# Nanobody mutations against an SCP2 domain-containing protein

The target is an SCP2 domain-containing protein from a Planctomycetota bacterium.

Target sequence: MSDDLAAAFADLQSRYKPNVLDQELSFYFSLGDDPGQKWTARLTPEAMEFSRGKTEGCDVFLKTDEDLFLQLIRGQYKPSMMDFMSGKISSNDPLKLTLLKDCFSR

Starting nanobody, numbered sequentially along the chain: QVQLQESGGGLVQTGGSLRLSCKASGRFFIYFAMAWSRQAPGKQREFVASIRAVDGKTYYSGSVKGRFTVSRDNAKETVYLQMNDLKPEDSAVYYCAATFDLFFDGPGDDYDYWGRGTQVTVSS

Backbone model:
């Protein structure tokens, strides 16, 4: 479970495109019901950093279950605003997922 | 429910210009990627232009790039298509379309909502 998520974030980091963002954008992920599956990612023009745990003041919160998150980063799930309206996935700023996608190679 | 209403079509001479409008009804305009497609008689509907929600990035088909401009006005809940240097081959019914897909990447016809269309006829 946590090994899968740690590997997923490392994979994202390896696919990160520098110079797509012109400012920092930070994400707090709450993945499933396990309180130990909270993650922070910081995306800058230069790099992506990630760590386990919540960081205060992140720009974007994203709550989803672990399996759906893994599908998302593997390109197996295509999120829509309807998913946020139905509660399948939640965020304070769903449009930022478009920018998140921009930052990573396939 | 989302309803899309196109306007601004008509008859124009080759080399002329038209501006199409698409008014969206509904509460969620700012979340839509918006697009224009067109269909001439006997042909498949084809992508013309789109504009995404998060930052207004635009995409164009090769046949219209440099001549057409898509834009949006979130306060008026309207998307526009400015069509310049019109040619007879631009004659078609033009459809406004919208999607909630957050990973929308431009070309295609997989949209959630469609308007009824407005006729554009370019005479020689």
């Amino acid at each position: 479970m946590s090994d899968d998520l740690a590997a997923a974030f490392a994979d994202l980091q390896s696919r990160y495109k520098p110079n797509v963002l012109d400012q920092e954008l930070s994400f707090y992920f709450s993945l499933g019901d396990d309180p130990g599956q909270k993650w922070t990612a910081r995306l800058t023009p230069e790099a992506m950093e990630f760590s386990r745990g919540k960081t205060e003041g992140c720009d974007v919160f994203l709550k989803t279950d672990e399996d759906l998150f893994l599908q998302l980063i593997r390109g197996q799930y295509k999120p829509s605003m309807m998913d946020f309206m139905s509660g399948k996935i939640s965020s304070n700023d769903p449009l930022k997922l478009t920018l998140l996608k921009d930052c990573f190679s396939r | 429910q989302v309803q899309l209403q196109e306007s601004g079509g008509g008859l124009v001479q080759t080399g002329g210009s038209l501006r199409l409008s698409c008014k969206a009804s509904g509460r969620f305009f700012i979340y839509f990627a918006m697009a224009w497609s067109r269909q001439a008689p006997g042909k498949q509907r084809e992508f013309v232009a789109s504009i995404r929600a998060v930052d207004g990035k635009t995409y164009y088909s090769g046949s219209v790039k440099g001549r057409f401009t898509v834009s949006r006005d979130n306060a008026k809940e309207t998307v526009y298509l400015q069509m310049n240097d019109l040619k007879p081959e631009d004659s078609a019914v033009y459809y406004c379309a919208a999607t909630f897909d957050l990973f929308f990447d431009g070309p295609g016809d997989d949209y959630d909502y469609w308007g009824r269309g407005t006729q554009v006829t370019v005479s020689s």

All structures and binding effects described here come from computation, and none has been measured in an experiment.

## The CDR1 and CDR2 loops

The CDR1 mutation F28S is predicted to be severely damaging. In the parent sequence, the ring of F28 rests against target M85, whereas the mutant cannot be placed reliably on the target. A small, polar serine probably cannot replace that hydrophobic cover.

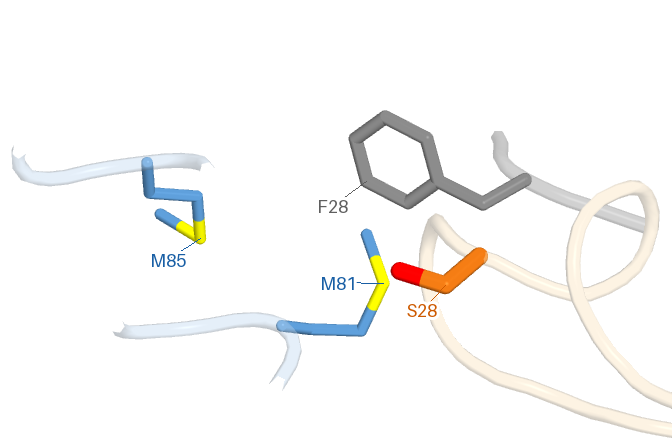
F28S near target M81 and M85, with the old side chain in gray, the new one in orange and target residues in blue. In every panel, a dashed line is a polar contact in that particular model; a bond that most other predictions lack is treated as absent in the text.

With R52Y in CDR2, computed binding goes down sharply. The arginine lies against target T98 and forms a salt bridge with target D102. Tyrosine has no positive charge to offer, which may be why no dependable binding mode emerges.

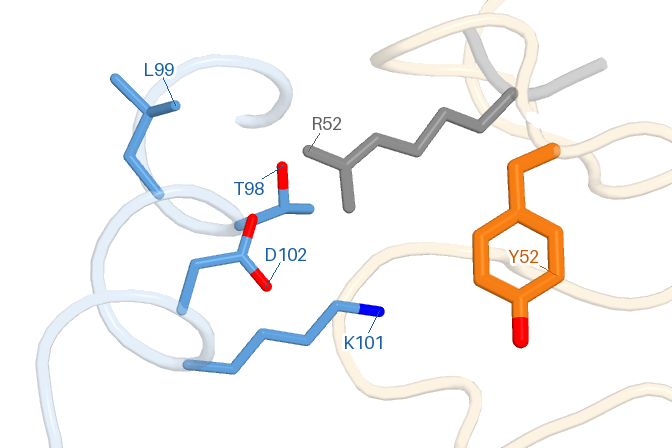
R52Y beside target T98, L99, K101 and D102.

The modelled interface improves with I30K in CDR1. Isoleucine and lysine both only graze target L95, and binder L102 loses a contact with target P94, so the contacts do not explain the gain. This mutant becomes the parent sequence.

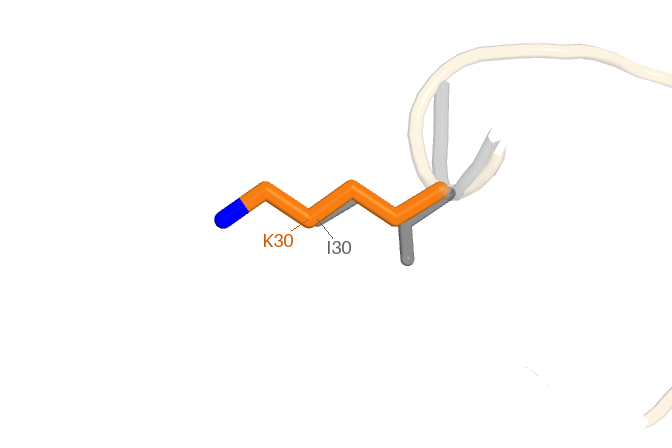
I30K, with no target residue near enough to be drawn.

## The CDR3 loop

L102Y makes the modelled interface deteriorate badly. Binder L102 nestles among target P79, S80, M81, F84, L95 and L97, and it also makes hydrogen bonds involving the backbone to target P79 and T98. The mutant's position on the target is uncertain, suggesting that tyrosine is too bulky for this largely hydrophobic site.

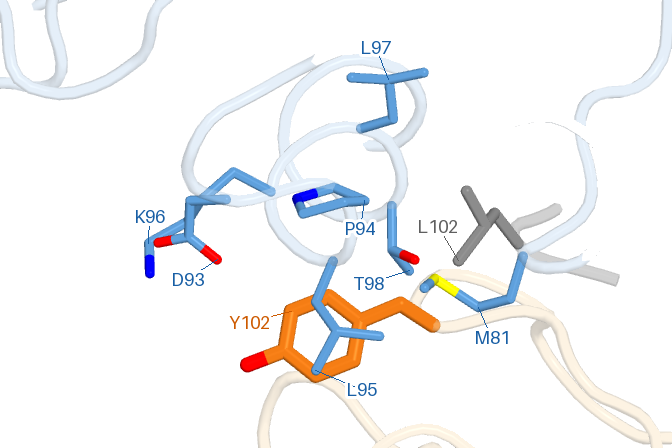
L102Y laid onto the earlier design's pose, with target M81, D93, P94, L95, K96, L97 and T98.

Computed binding falls steeply for F100N. Binder F100 touches three target methionines, M81, M82 and M85, and its backbone hydrogen-bonds to that of M81. The model finds no convincing placement for the mutant, plausibly because a polar amide is a poor partner for such a greasy surface.

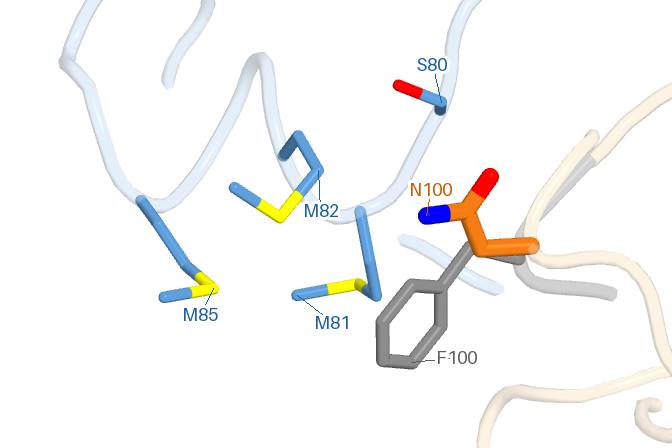
F100N next to target S80, M81, M82 and M85.

D105N is predicted to be damaging. The salt bridge from binder D105 to target K101 becomes a hydrogen bond, and the nanobody shifts. Binder F100 gains a contact with target F84, while binder D101 now touches target L95 and hydrogen-bonds to T98. In exchange, binder R52 and A53 lose their contacts with target T98 and L95, respectively, and the backbone bond to target M81 breaks. The charge pair may help hold the original arrangement.

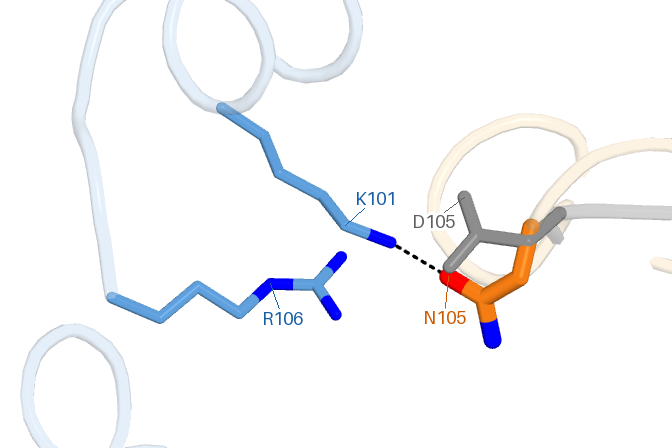
D105N with target K101 and R106.

For F100L, computed binding goes up. Leucine keeps the backbone bond to target M81 and the contacts with M81 and M82, although it no longer reaches M85. A smaller side chain that is still nonpolar may fit the methionines more comfortably. The mutation joins I30K in the parent sequence.

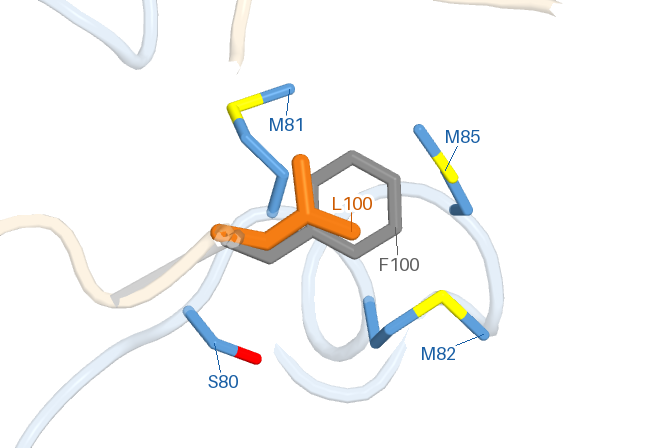
F100L alongside target S80, M81, M82 and M85.

## Binder positions 52 and 102

R52H is predicted to be highly damaging. Where arginine meets target T98 and D102, the histidine mutant yields no trustworthy complex. Histidine is shorter and mostly uncharged at neutral pH, so it is unlikely to sustain the salt bridge.

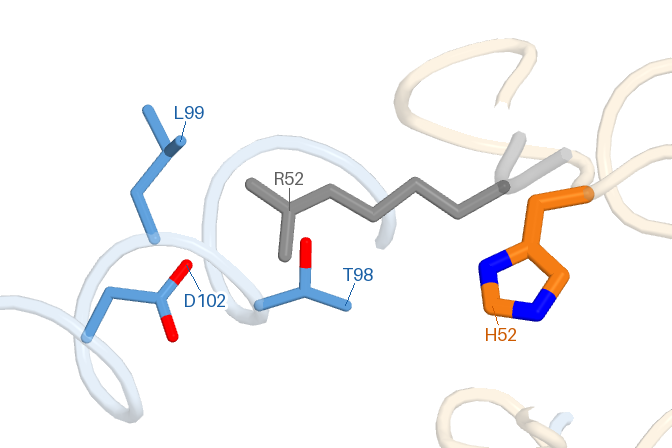
R52H near target T98, L99 and D102.

The modelled interface deteriorates greatly with L102T. Threonine touches target F84 and L97 and hydrogen-bonds to the backbone of P94, but it gives up leucine's contacts with P79, S80, M81 and L95 and its bonds to P79 and T98.

The rest of the interface rearranges too. Binder F28 moves from target M85 to M81, binder F32 also meets M81, and binder T99 hydrogen-bonds to target K78. Binder A53 leaves target L95, and binder L100 loses its backbone bond to M81. A short, polar residue seems unable to anchor the loop as leucine does.

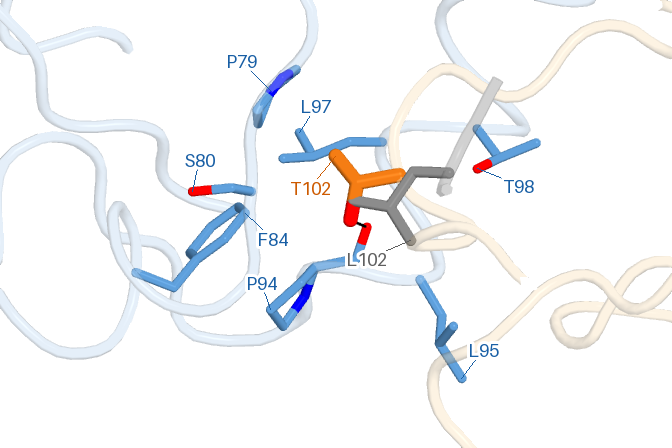
L102T among target P79, S80, F84, P94, L95, L97 and T98.

## CDR3 and the target surface around P79 and M81

F103S sends computed binding far down. The binder's phenylalanine spans target L72, P79, L97 and K101, and serine retains only K101. Losing the ring's contact with three nonpolar residues is the likely cost.

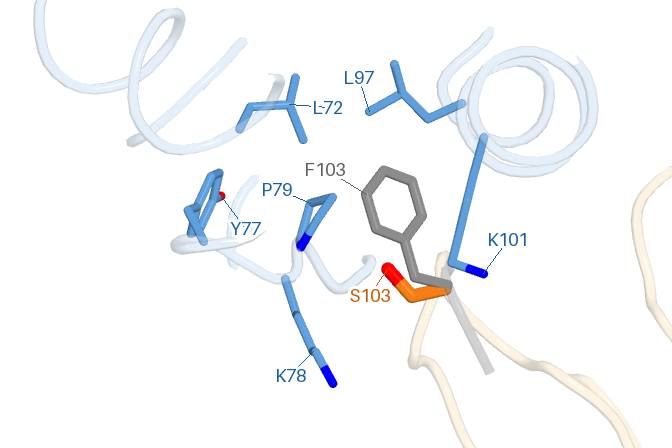
F103S with target L72, Y77, K78, P79, L97 and K101.

The binder mutation D101E is predicted to be very damaging. The aspartate merely brushes target P79 and S80, yet lengthening it by one carbon leaves the model unsure how the proteins meet. Such slight contacts do not account for the effect.

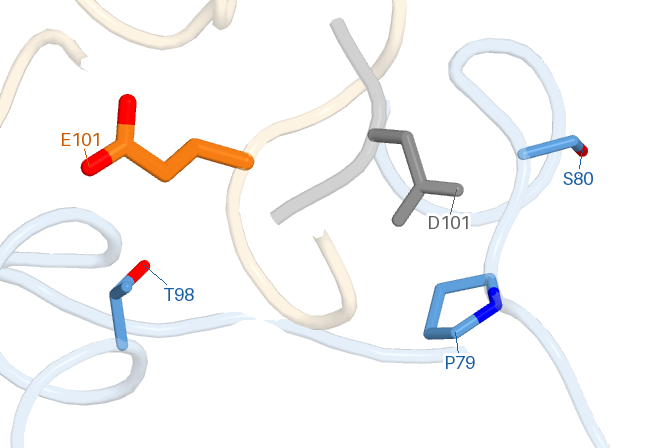
D101E near target P79, S80 and T98.

With L100Y, the modelled interface deteriorates markedly. Tyrosine preserves the backbone bond to target M81, touches M81 and M82, and regains M85, so additional contact is no guarantee of a better design. Since phenylalanine reaches the same methionines at less apparent cost, the hydroxyl group may be what suits this patch poorly.

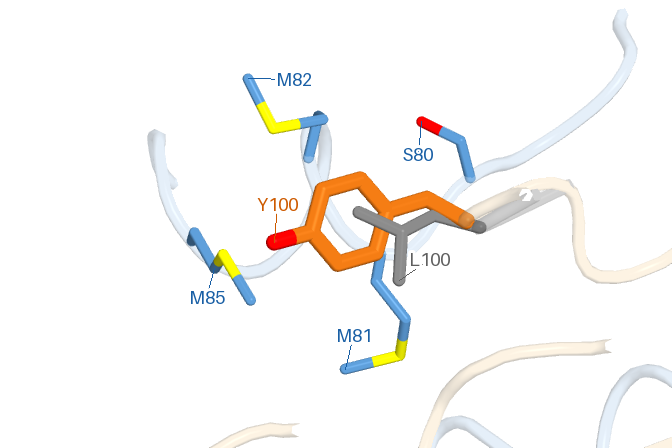
L100Y beside target S80, M81, M82 and M85.

Computed binding drops heavily with D101G. Aspartate's light touch on target P79 and S80 gives way to a complex that cannot be modelled with confidence. Glycine might loosen the loop, but that would not explain the similar result with glutamate.

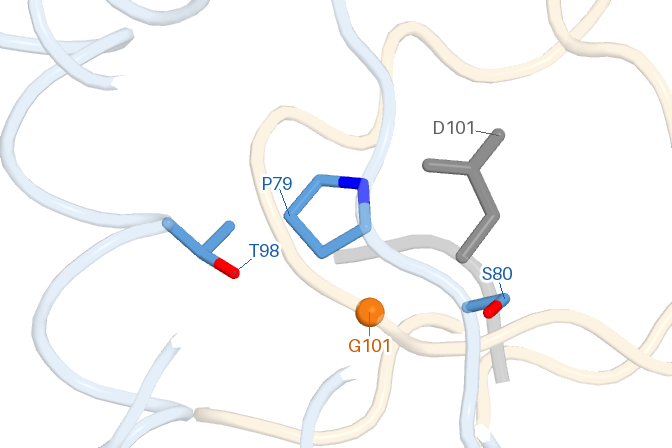
D101G with target P79, S80 and T98.

D101K is predicted to be advantageous. Like aspartate, lysine only skims target P79 and S80, so the contacts offer no explanation. A benefit from positive charge would fit all the residues tried here, though no salt bridge appears. The parent sequence now carries I30K + F100L + D101K.

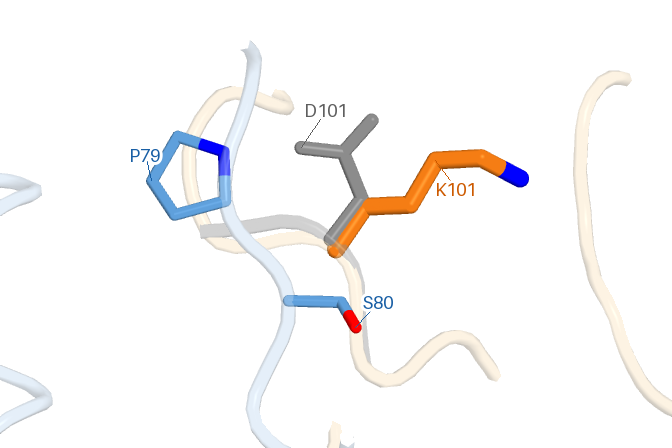
D101K next to target P79 and S80.

## Contacts around target T98

R52I causes the modelled interface to deteriorate severely. Arginine's contact with target T98 and salt bridge to target D102 are replaced by no reliable docking arrangement. As with tyrosine and histidine, the missing charge and reach are the probable cause.

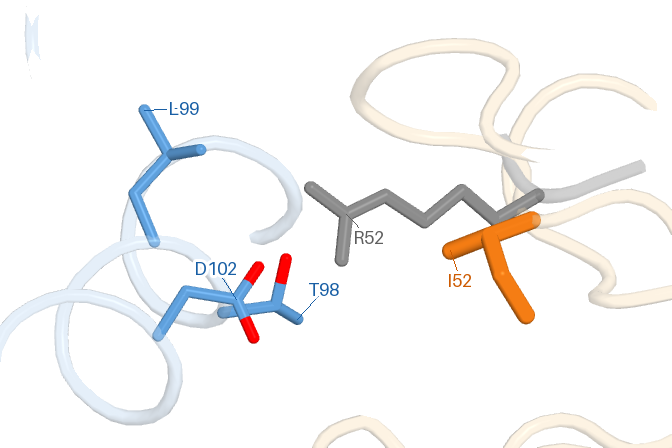
R52I near target T98, L99 and D102.

For L102V, computed binding goes down, though by less than with tyrosine or threonine. Valine keeps the hydrogen bonds to target P79 and T98 and the contacts with P79, S80, M81 and L97, but loses F84 and L95. It appears to have suitable chemistry with too little length, and the parent sequence is retained.

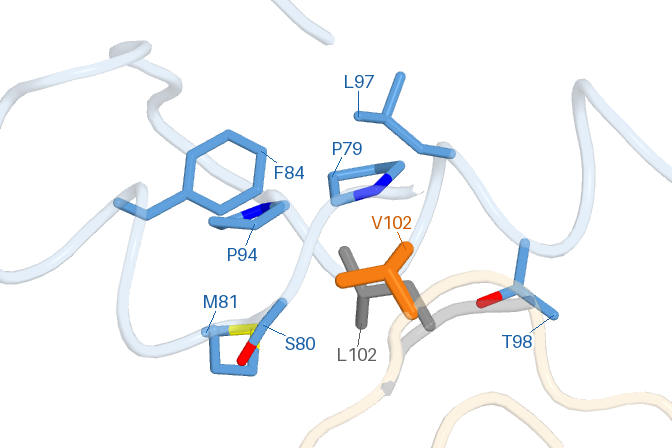
L102V among target P79, S80, M81, F84, P94, L97 and T98.

## What the target wants from a binder

The best design overall is I30K + F100L + D101K. Its interface is modelled with confidence, and its computed binding is far above that of the starting nanobody.

Final sequence: QVQLQESGGGLVQTGGSLRLSCKASGRFFKYFAMAWSRQAPGKQREFVASIRAVDGKTYYSGSVKGRFTVSRDNAKETVYLQMNDLKPEDSAVYYCAATLKLFFDGPGDDYDYWGRGTQVTVSS

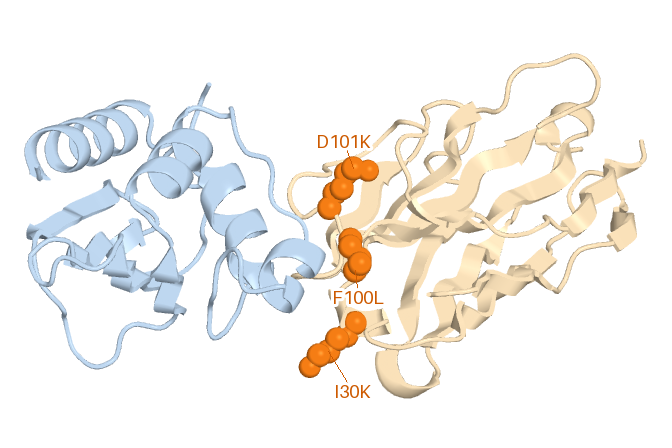
The whole final complex, with the target in pale blue, the binder in pale orange and the side chains that differ from the start as orange spheres.

The predictions favor a hydrophobic CDR3 with closely matched side chains. At binder position 102 they prefer leucine, which reaches target F84 and L95 while keeping its hydrogen bonds to P79 and T98. They favor phenylalanine at 103, against target L72, P79 and L97, and leucine at 100, against M81 and M82. In CDR1, F28 covers target M85.

Two charge pairs are also favored: binder R52 with target D102, and binder D105 with target K101. Lysines at binder positions 30 and 101 are predicted to help, for reasons the contacts leave open.

The predictions argue against small polar residues at binder positions 28, 100, 102 and 103, tyrosine at 100 or 102, and shortening the leucine at 102. They also disfavor glutamate or glycine at binder position 101, and removing the binder's charge from either salt bridge.